The target is a cysteine desulfurase from Lactobacillaceae, possibly a single domain of it: MAFEKAVKLLGDTDTYTISSDIKSYALRDLGFTISKRGTYSYEAPLDQKSPFTPAARLKITVSPELDGFKMNTVNQSGTMSVNIFSHDRTAEFTEQLNFILANLIARDVLVKN

The starting binder is a 125-residue nanobody: EVQLVESGGGLVQPGGSLTLSCAASGFKFGIFQVAWYRQAPGKKRELVAGILTFGRLTYMDSVKGRFTISRDNAKNSVYLQMNSLRAEDTAVYYCATANPNTGVASTENGGDILWGQGTLVTVSS

Predicted starting complex, target first:
């Protein structure tokens, strides 16, 4: 999967774009970690009732050059994509997704189109 | 070696108050997700309160308005203030966080869970 400038999550109607103002210090402050290859990685649960064994997770990676990203909503193990927008618990998962993405947008990581 | 140590449990009468503490050693809580769980005899361990992603607070319904979770990063500690205690609050209380040493690709919100040893709270009725 290649880094993209814009991503739409499985089943979502909104598109998110990597911000031209993105800064590495903001990624670190938000809890992104850096891989051995310089990729920034982030995961967060979308399931507030089971935060350590969440039914759905948000995964984000940002390129070392800060010019592209990947974003996906995945199952508990992080191995398969989950359509949280058609899920039985969609109201709960999408509310938490929007909260997380609003924080990333506030720190100039992403822009919502 | 990383660990969590709970303290502050004890015997209290209904309507009373206790403050539980959870101290981390070998790592800093920082922005890591942290929660209190409890387990009464014969019951499954259940989430009581948590400080989750970006500081968002969660509470189980039966403790809302009575319990307050907080974190003091200067003391590297997390607290559970328990007020208006009831007999049904009797349990062993555990502090939990994502294990910072696992190296799992998951962030502070995933991977292995680090548990404390537990502290017993008994509410006499």
């Amino acid at each position: 999967m290649a880094f993209e400038k814009a991503v739409k999550l499985l089943g979502d109607t909104d598109t998110y774009t990597i911000s031209s103002d993105i800064k590495s210090y903001a990624l670190r402050d938000l809890g992104f970690t850096i891989s051995k290859r310089g990729t920034y990685s982030y995961e967060a649960p979308l399931d507030q009732k089971s935060p350590f064994t969440p039914a759905a997770r948000l995964k984000i990676t940002v390129s070392p050059e800060l010019d592209g990203f990947k974003m996906n909503t995945v199952n508990q193990s992080g191995t398969m994509s989950v359509n949280i927008f058609s899920h039985d618990r969609t109201a709960e998962f999408t509310e938490q997704l929007n909260f997380i993405l609003a924080n990333l947008i506030a720190r100039d990581v992403l822009v919502k189109n | 070696e990383v660990q969590l140590v709970e303290s502050g449990g004890g015997l209290v009468q209904p309507g009373g108050s206790l403050t539980l503490s959870c101290a981390a050693s070998g790592f800093k809580f920082g922005i890591f997700q942290v929660a209190w769980y409890r387990q009464a005899p014969g019951k499954k361990r259940e989430l009581v309160a948590g400080i989750l992603t970006f500081g968002r607070l969660t509470y189980m319904d039966s403790v809302k308005g009575r319990f307050t979770i907080s974190r003091d990063n200067a003391k590297n500690s997390v607290y559970l203030q328990m007020n208006s205690l009831r007999a049904e609050d009797t349990a062993v209380y555990y502090c939990a966080t994502a294990n910072p040493n696992t190296g799992v690709a998951s962030t502070e919100n995933g991977g292995d869970i680090l548990w404390g040893q537990g502290t017993l709270v008994t509410v006499s009725s």

All structures and binding outcomes here come from computation, not measurement. Residues are numbered sequentially along each chain, not by an antibody scheme.

The binder's Gln33, Ala35, Tyr37 and Ile113 gather around Phe52 in a target loop, while its Leu47 and Leu52 cover the neighbouring Pro51. In CDR2, Phe54 lies against the target's helical residues Leu30, Phe99, Ile100, Asn103 and Leu104, and Arg56 forms a salt bridge with target Glu95.

## Step 1: p.Leu52Val + p.Phe54Trp

With p.Leu52Val + p.Phe54Trp, binding is expected to decrease relative to the parent sequence, meaning the best design so far. The shorter valine keeps target Pro51 but loses Gln48. Tryptophan retains the helical contacts, reaches target Tyr42 and hydrogen-bonds to the Leu30 backbone. These additions bring no net benefit, and either edit could be responsible.

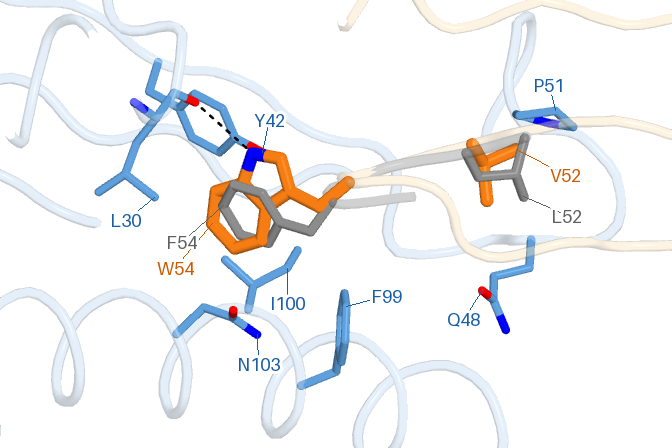
Binder edits p.Leu52Val + p.Phe54Trp near target Leu30, Pro51 and Phe99, with old side chains gray, new ones orange and target residues blue. The close-ups each come from a single predicted structure, whose polar contacts are dashed; only those that persist from model to model count as bonds in the text.

## Step 2: p.Leu52Tyr + p.Ile113Val

The bottom line on p.Leu52Tyr + p.Ile113Val is much poorer predicted binding. In the parent sequence, the leucine meets target Gln48 and Pro51, and the isoleucine meets Phe52. The variant cannot be placed reliably, so crowding by the larger tyrosine is only a possibility.

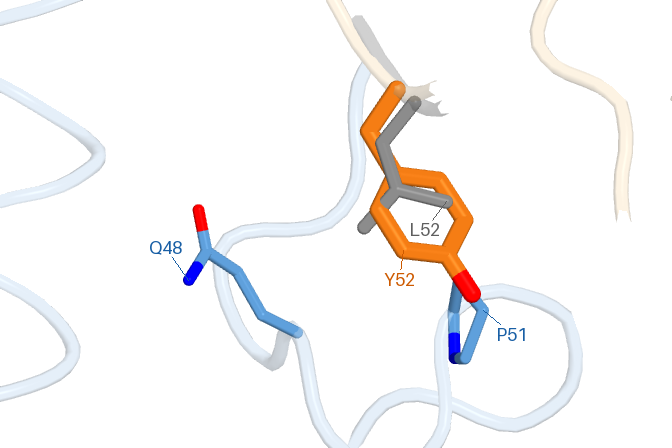
Binder edit p.Leu52Tyr beside target Gln48 and Pro51.

## Step 3: p.Arg56Ser

On evaluation, p.Arg56Ser hurts predicted binding. Arginine pairs with target Glu95, hydrogen-bonds to Gln96 and rests on Phe99. Serine trades all this for a hydrogen bond to target Gln48, probably because it is too short to reach the helix.

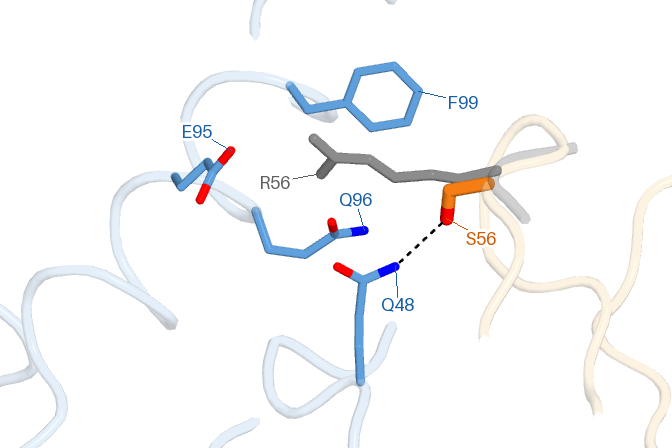
Binder edit p.Arg56Ser with target Gln48, Glu95, Gln96 and Phe99.

## Step 4: p.Glu108Gly

The binder with p.Glu108Gly is a stronger predicted hit than the parent sequence. This CDR3 glutamate has no stable target contact, and glycine only grazes target Pro51 and Phe52, so contacts do not explain the gain. Removing a charge or freeing the backbone may help. The edit is carried forward.

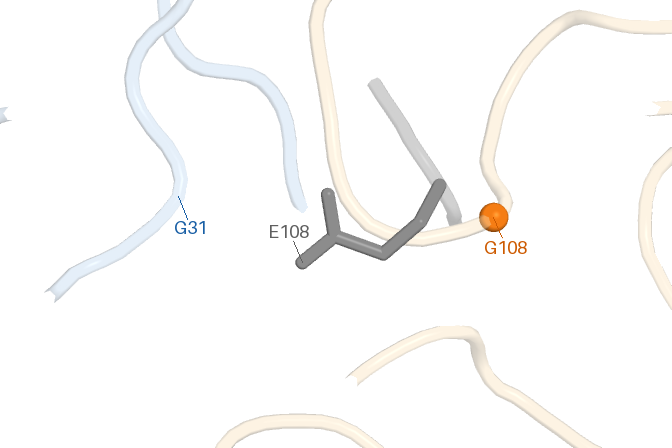
Binder edit p.Glu108Gly with target Gly31.

## Step 5: p.Ser106Thr

In the model, p.Ser106Thr leaves binding about as it is. Both residues hydrogen-bond to the backbone of target Glu43, and the added methyl group seems to matter little. Serine stays.

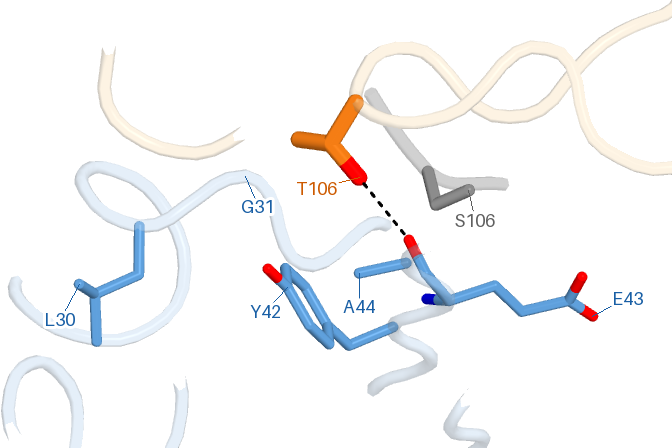
Binder edit p.Ser106Thr near target Tyr42, Glu43 and Ala44.

## Step 6: Edits across CDR3

Once p.Ala98Leu + p.Thr107Gln + p.Asn109Asp + p.Ile113Asp is applied, binding is expected to fall sharply, and no dependable pose emerges. Aspartate at binder position 113 puts a charge where isoleucine covers target Phe52, a plausible cost that cannot be separated from the other edits.

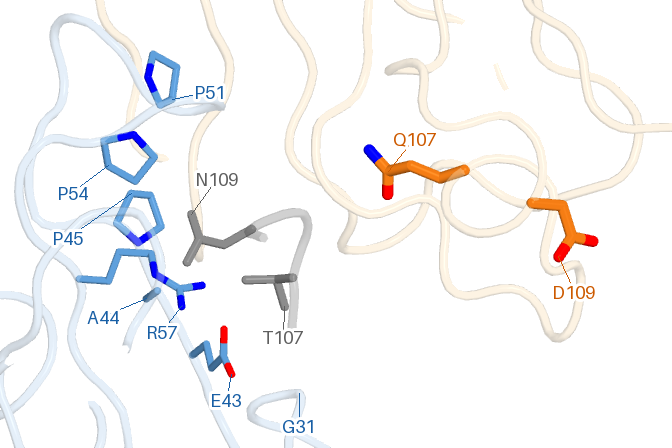
Binder edits p.Thr107Gln + p.Asn109Asp, overlaid on the parent pose, near target Glu43, Pro45 and Arg57.

## Step 7: Edits in every CDR

For p.Ile31Val + p.Arg56Gly + p.Ala105Gly + p.Gly110Arg, the verdict is far poorer predicted binding. Binder Gly56 loses the bonds to target Glu95 and Gln96, while the new Arg110 sits against target Arg57, pairing like charges. Either could contribute. Binder Val31 meets target Leu30, and binder Gly105 makes only glancing contacts.

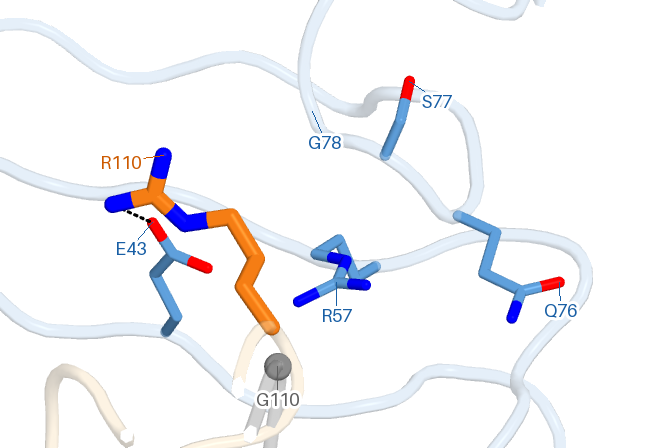
Binder edit p.Gly110Arg near target Glu43, Arg57 and Gln76.

## Step 8: Positions 31, 54, 106 and 108

Evaluation of p.Ile31Val + p.Phe54Ser + p.Ser106Asp + p.Gly108Tyr shows severe harm to predicted binding. With no trustworthy pose, explanations are tentative. Serine removes the ring that covers the target's hydrophobic helical patch, and tyrosine replaces the glycine favored in step 4.

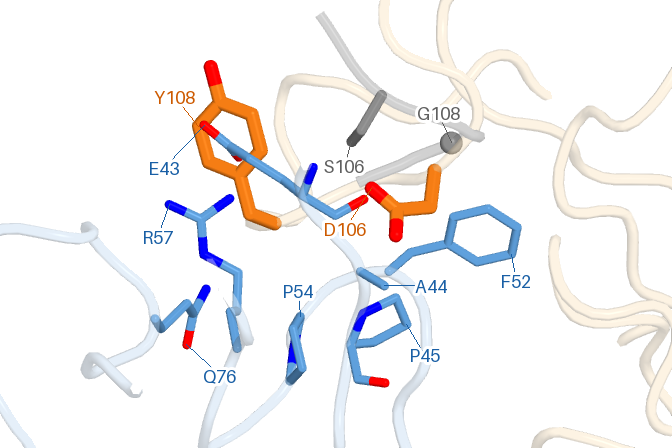
Binder edits p.Ser106Asp + p.Gly108Tyr, overlaid on the parent pose, near target Glu43, Pro45 and Phe52.

## Step 9: Positions 33, 53, 107 and 109

The binder with p.Gln33Pro + p.Thr53Pro + p.Thr107Val + p.Asn109Ser is a comparable predicted hit to the parent sequence. Binder Pro33 keeps target Phe52 but loses Pro45, which binder Pro53 picks up in place of Ile100. Binder Val107 makes a backbone hydrogen bond to target Arg57, and the serine brushes target Gln76. Gains and losses may cancel, and nothing is kept.

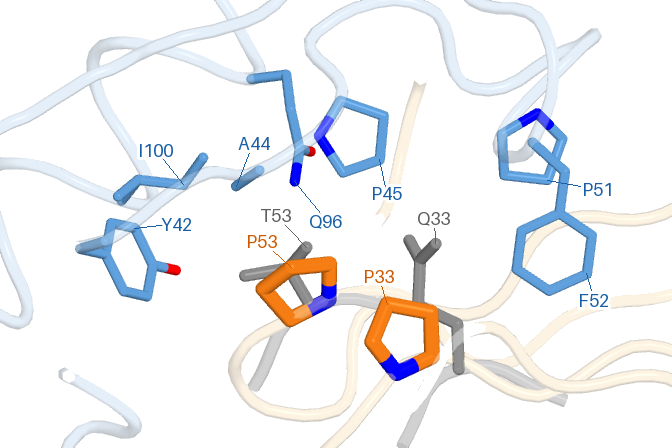
Binder edits p.Gln33Pro + p.Thr53Pro near target Pro45, Phe52 and Ile100.

## Step 10: p.Ile113Val

Alone, p.Ile113Val leaves computed binding essentially unchanged and is not adopted here. Valine, also branched and hydrophobic, still reaches target Phe52. This points to p.Leu52Tyr as the likelier cause of the drop in step 2.

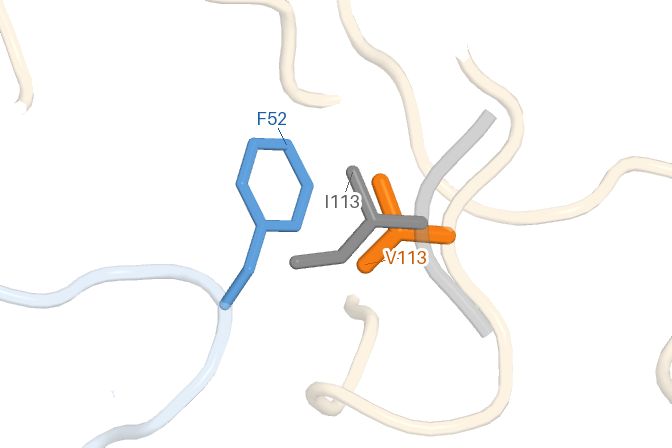
Binder edit p.Ile113Val beside target Phe52.

## Step 11: p.Arg56Tyr + p.Ala98Arg

With p.Arg56Tyr + p.Ala98Arg, binding is expected to increase over the parent sequence. Tyrosine replaces the salt bridge to target Glu95 with a hydrogen bond and lies against Gln48, Gln96 and Phe99. In CDR3, arginine leans on target Phe52, which alanine hardly reaches. Binder Thr58 also gains a hydrogen bond to target Gln48, while binder Gln33 leaves Phe52. Both edits are carried forward, their separate shares unknown.

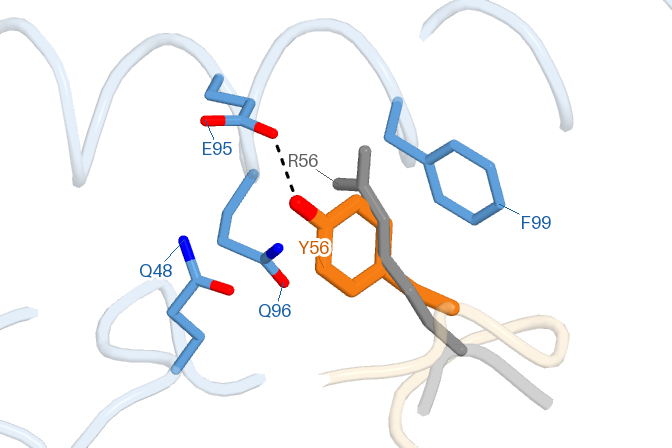
Binder edit p.Arg56Tyr with target Gln48, Glu95, Gln96 and Phe99.

## Step 12: Positions 52, 98, 107 and 108

The bottom line on p.Leu52Arg + p.Arg98Met + p.Thr107Arg + p.Gly108Phe is much poorer modelled binding. The pose is too uncertain to read. As possible causes, a long charged residue replaces leucine beside target Pro51, and a bulky ring again replaces binder Gly108.

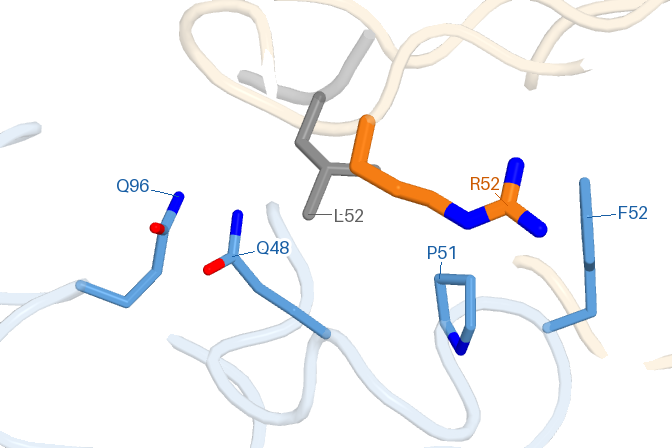
Binder edit p.Leu52Arg near target Gln48, Pro51 and Phe52.

## Step 13: Positions 56, 108, 110 and 113

When evaluated, p.Tyr56Phe + p.Gly108Ala + p.Gly110Pro + p.Ile113Leu hurts predicted binding. Phenylalanine preserves the ring packing but lacks the hydroxyl that bonds to target Glu95, and binder Thr58 loses target Gln48. Binder Leu113 still meets target Phe52. The alanine and proline make little or no contact, though they may restrict CDR3, so the missing hydroxyl is only one candidate.

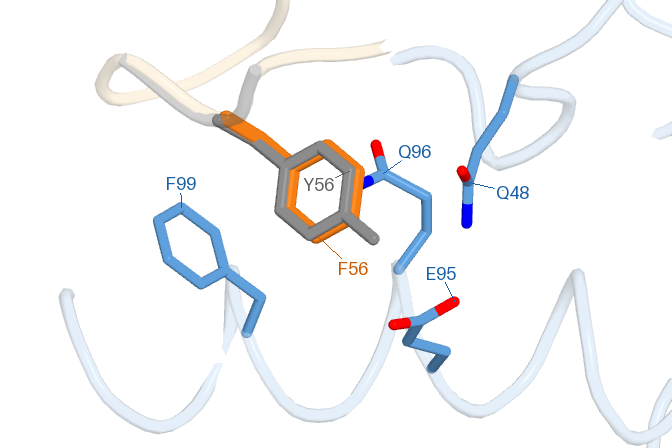
Binder edit p.Tyr56Phe with target Gln48, Glu95, Gln96 and Phe99.

## Step 14: Positions 33, 53, 107 and 113

The binder with p.Gln33Ile + p.Thr53Ala + p.Thr107Asn + p.Ile113Val is a stronger predicted hit than the parent sequence. Binder Ile33 spans target Pro45 and Phe52, nonpolar rings that plausibly suit it better than they suit glutamine. Binder Asn107 hydrogen-bonds to the backbone of target Glu43, where threonine only makes packing contact. The smaller alanine and valine keep target Ile100 and Phe52, respectively. The edits are carried forward as a set.

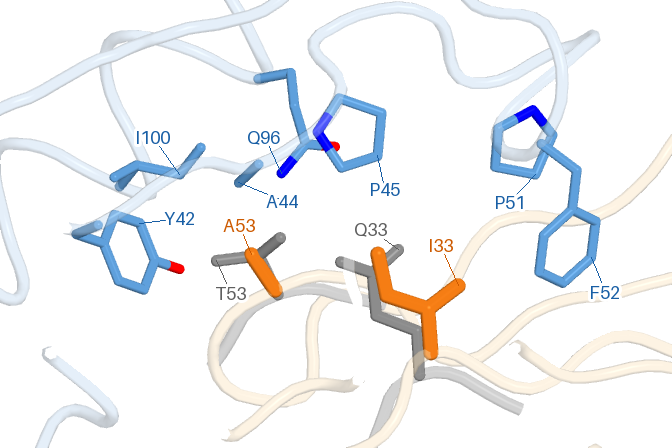
Binder edits p.Gln33Ile + p.Thr53Ala near target Pro45, Phe52 and Ile100.

## Step 15: p.Ala53Asn + p.Asn109Trp

In the model, p.Ala53Asn + p.Asn109Trp leaves binding roughly as it is. Binder Asn53 exchanges target Ile100 for Ala44 and a hydrogen bond to Tyr42. Tryptophan keeps the hydrogen bond to target Glu43 and spreads over Pro45, Pro54 and Arg57. The contacts do not explain why this wider coverage gains nothing. Neither edit is kept.

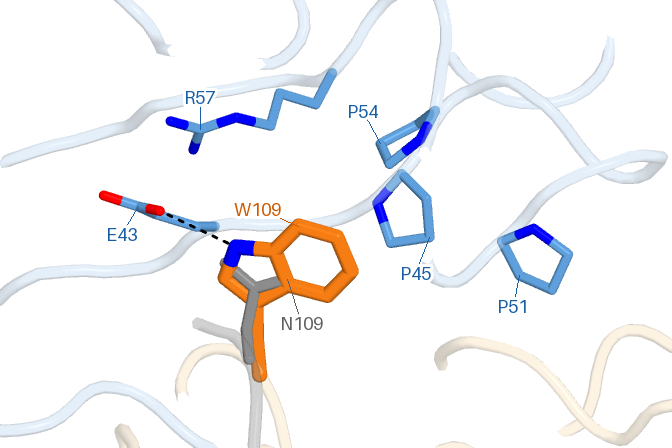
Binder edit p.Asn109Trp near target Glu43, Pro45, Pro54 and Arg57.

## Step 16: p.Ala105Tyr

With p.Ala105Tyr, binding is expected to stay about level with the parent sequence. Alanine only skims target Thr33, whereas tyrosine rests on Glu43 and Pro45. Binder Asn109 loses its hold on that same glutamate, suggesting an even trade. Alanine stays.

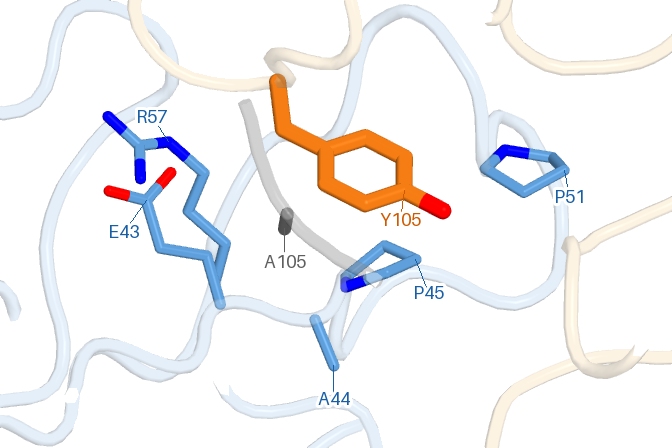
Binder edit p.Ala105Tyr near target Glu43 and Pro45, with the parent overlaid on the new pose.

## The resulting design

The best design comes from step 14 and is predicted to bind far better than the start, with a confidently modelled interface. It carries p.Gln33Ile + p.Thr53Ala + p.Arg56Tyr + p.Ala98Arg + p.Thr107Asn + p.Glu108Gly + p.Ile113Val.

Its sequence is: EVQLVESGGGLVQPGGSLTLSCAASGFKFGIFIVAWYRQAPGKKRELVAGILAFGYLTYMDSVKGRFTISRDNAKNSVYLQMNSLRAEDTAVYYCATRNPNTGVASNGNGGDVLWGQGTLVTVSS

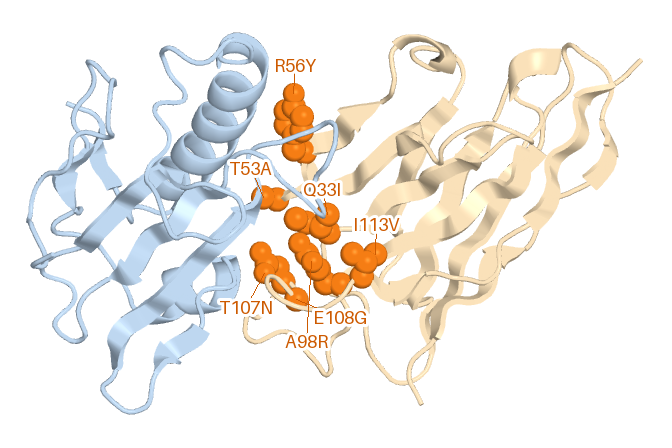
The final complex, with the target pale blue, the binder pale orange and side chains that differ from the start as orange spheres.

## What this target wants

The predictions favor a largely nonpolar surround for target Phe52, supplied by binder Ile33, Ala35, Tyr37, Ala96 and isoleucine or valine at 113. Binder Arg98 adds packing and a hydrogen bond to that residue's backbone.

In CDR2, they favor Leu52 against target Gln48 and Pro51, and Phe54 on the helical patch, although neither is edited alone. Binder position 56 appears to need both reach to target Phe99 and a polar tip for Glu95, as tyrosine and arginine provide. In CDR3, they favor glycine at 108, flanked by neutral hydrogen-bonding partners for target Glu43.

Designs fare worse in the predictions when binder position 56 is shortened or loses its polar tip. Combined edits also caution against replacing binder Leu52 or Phe54, and against bulk at 108, a negative charge at 113 or a positive charge at 110 near target Arg57. Large aromatics at binder positions 105 and 109 add contact without evident predicted benefit.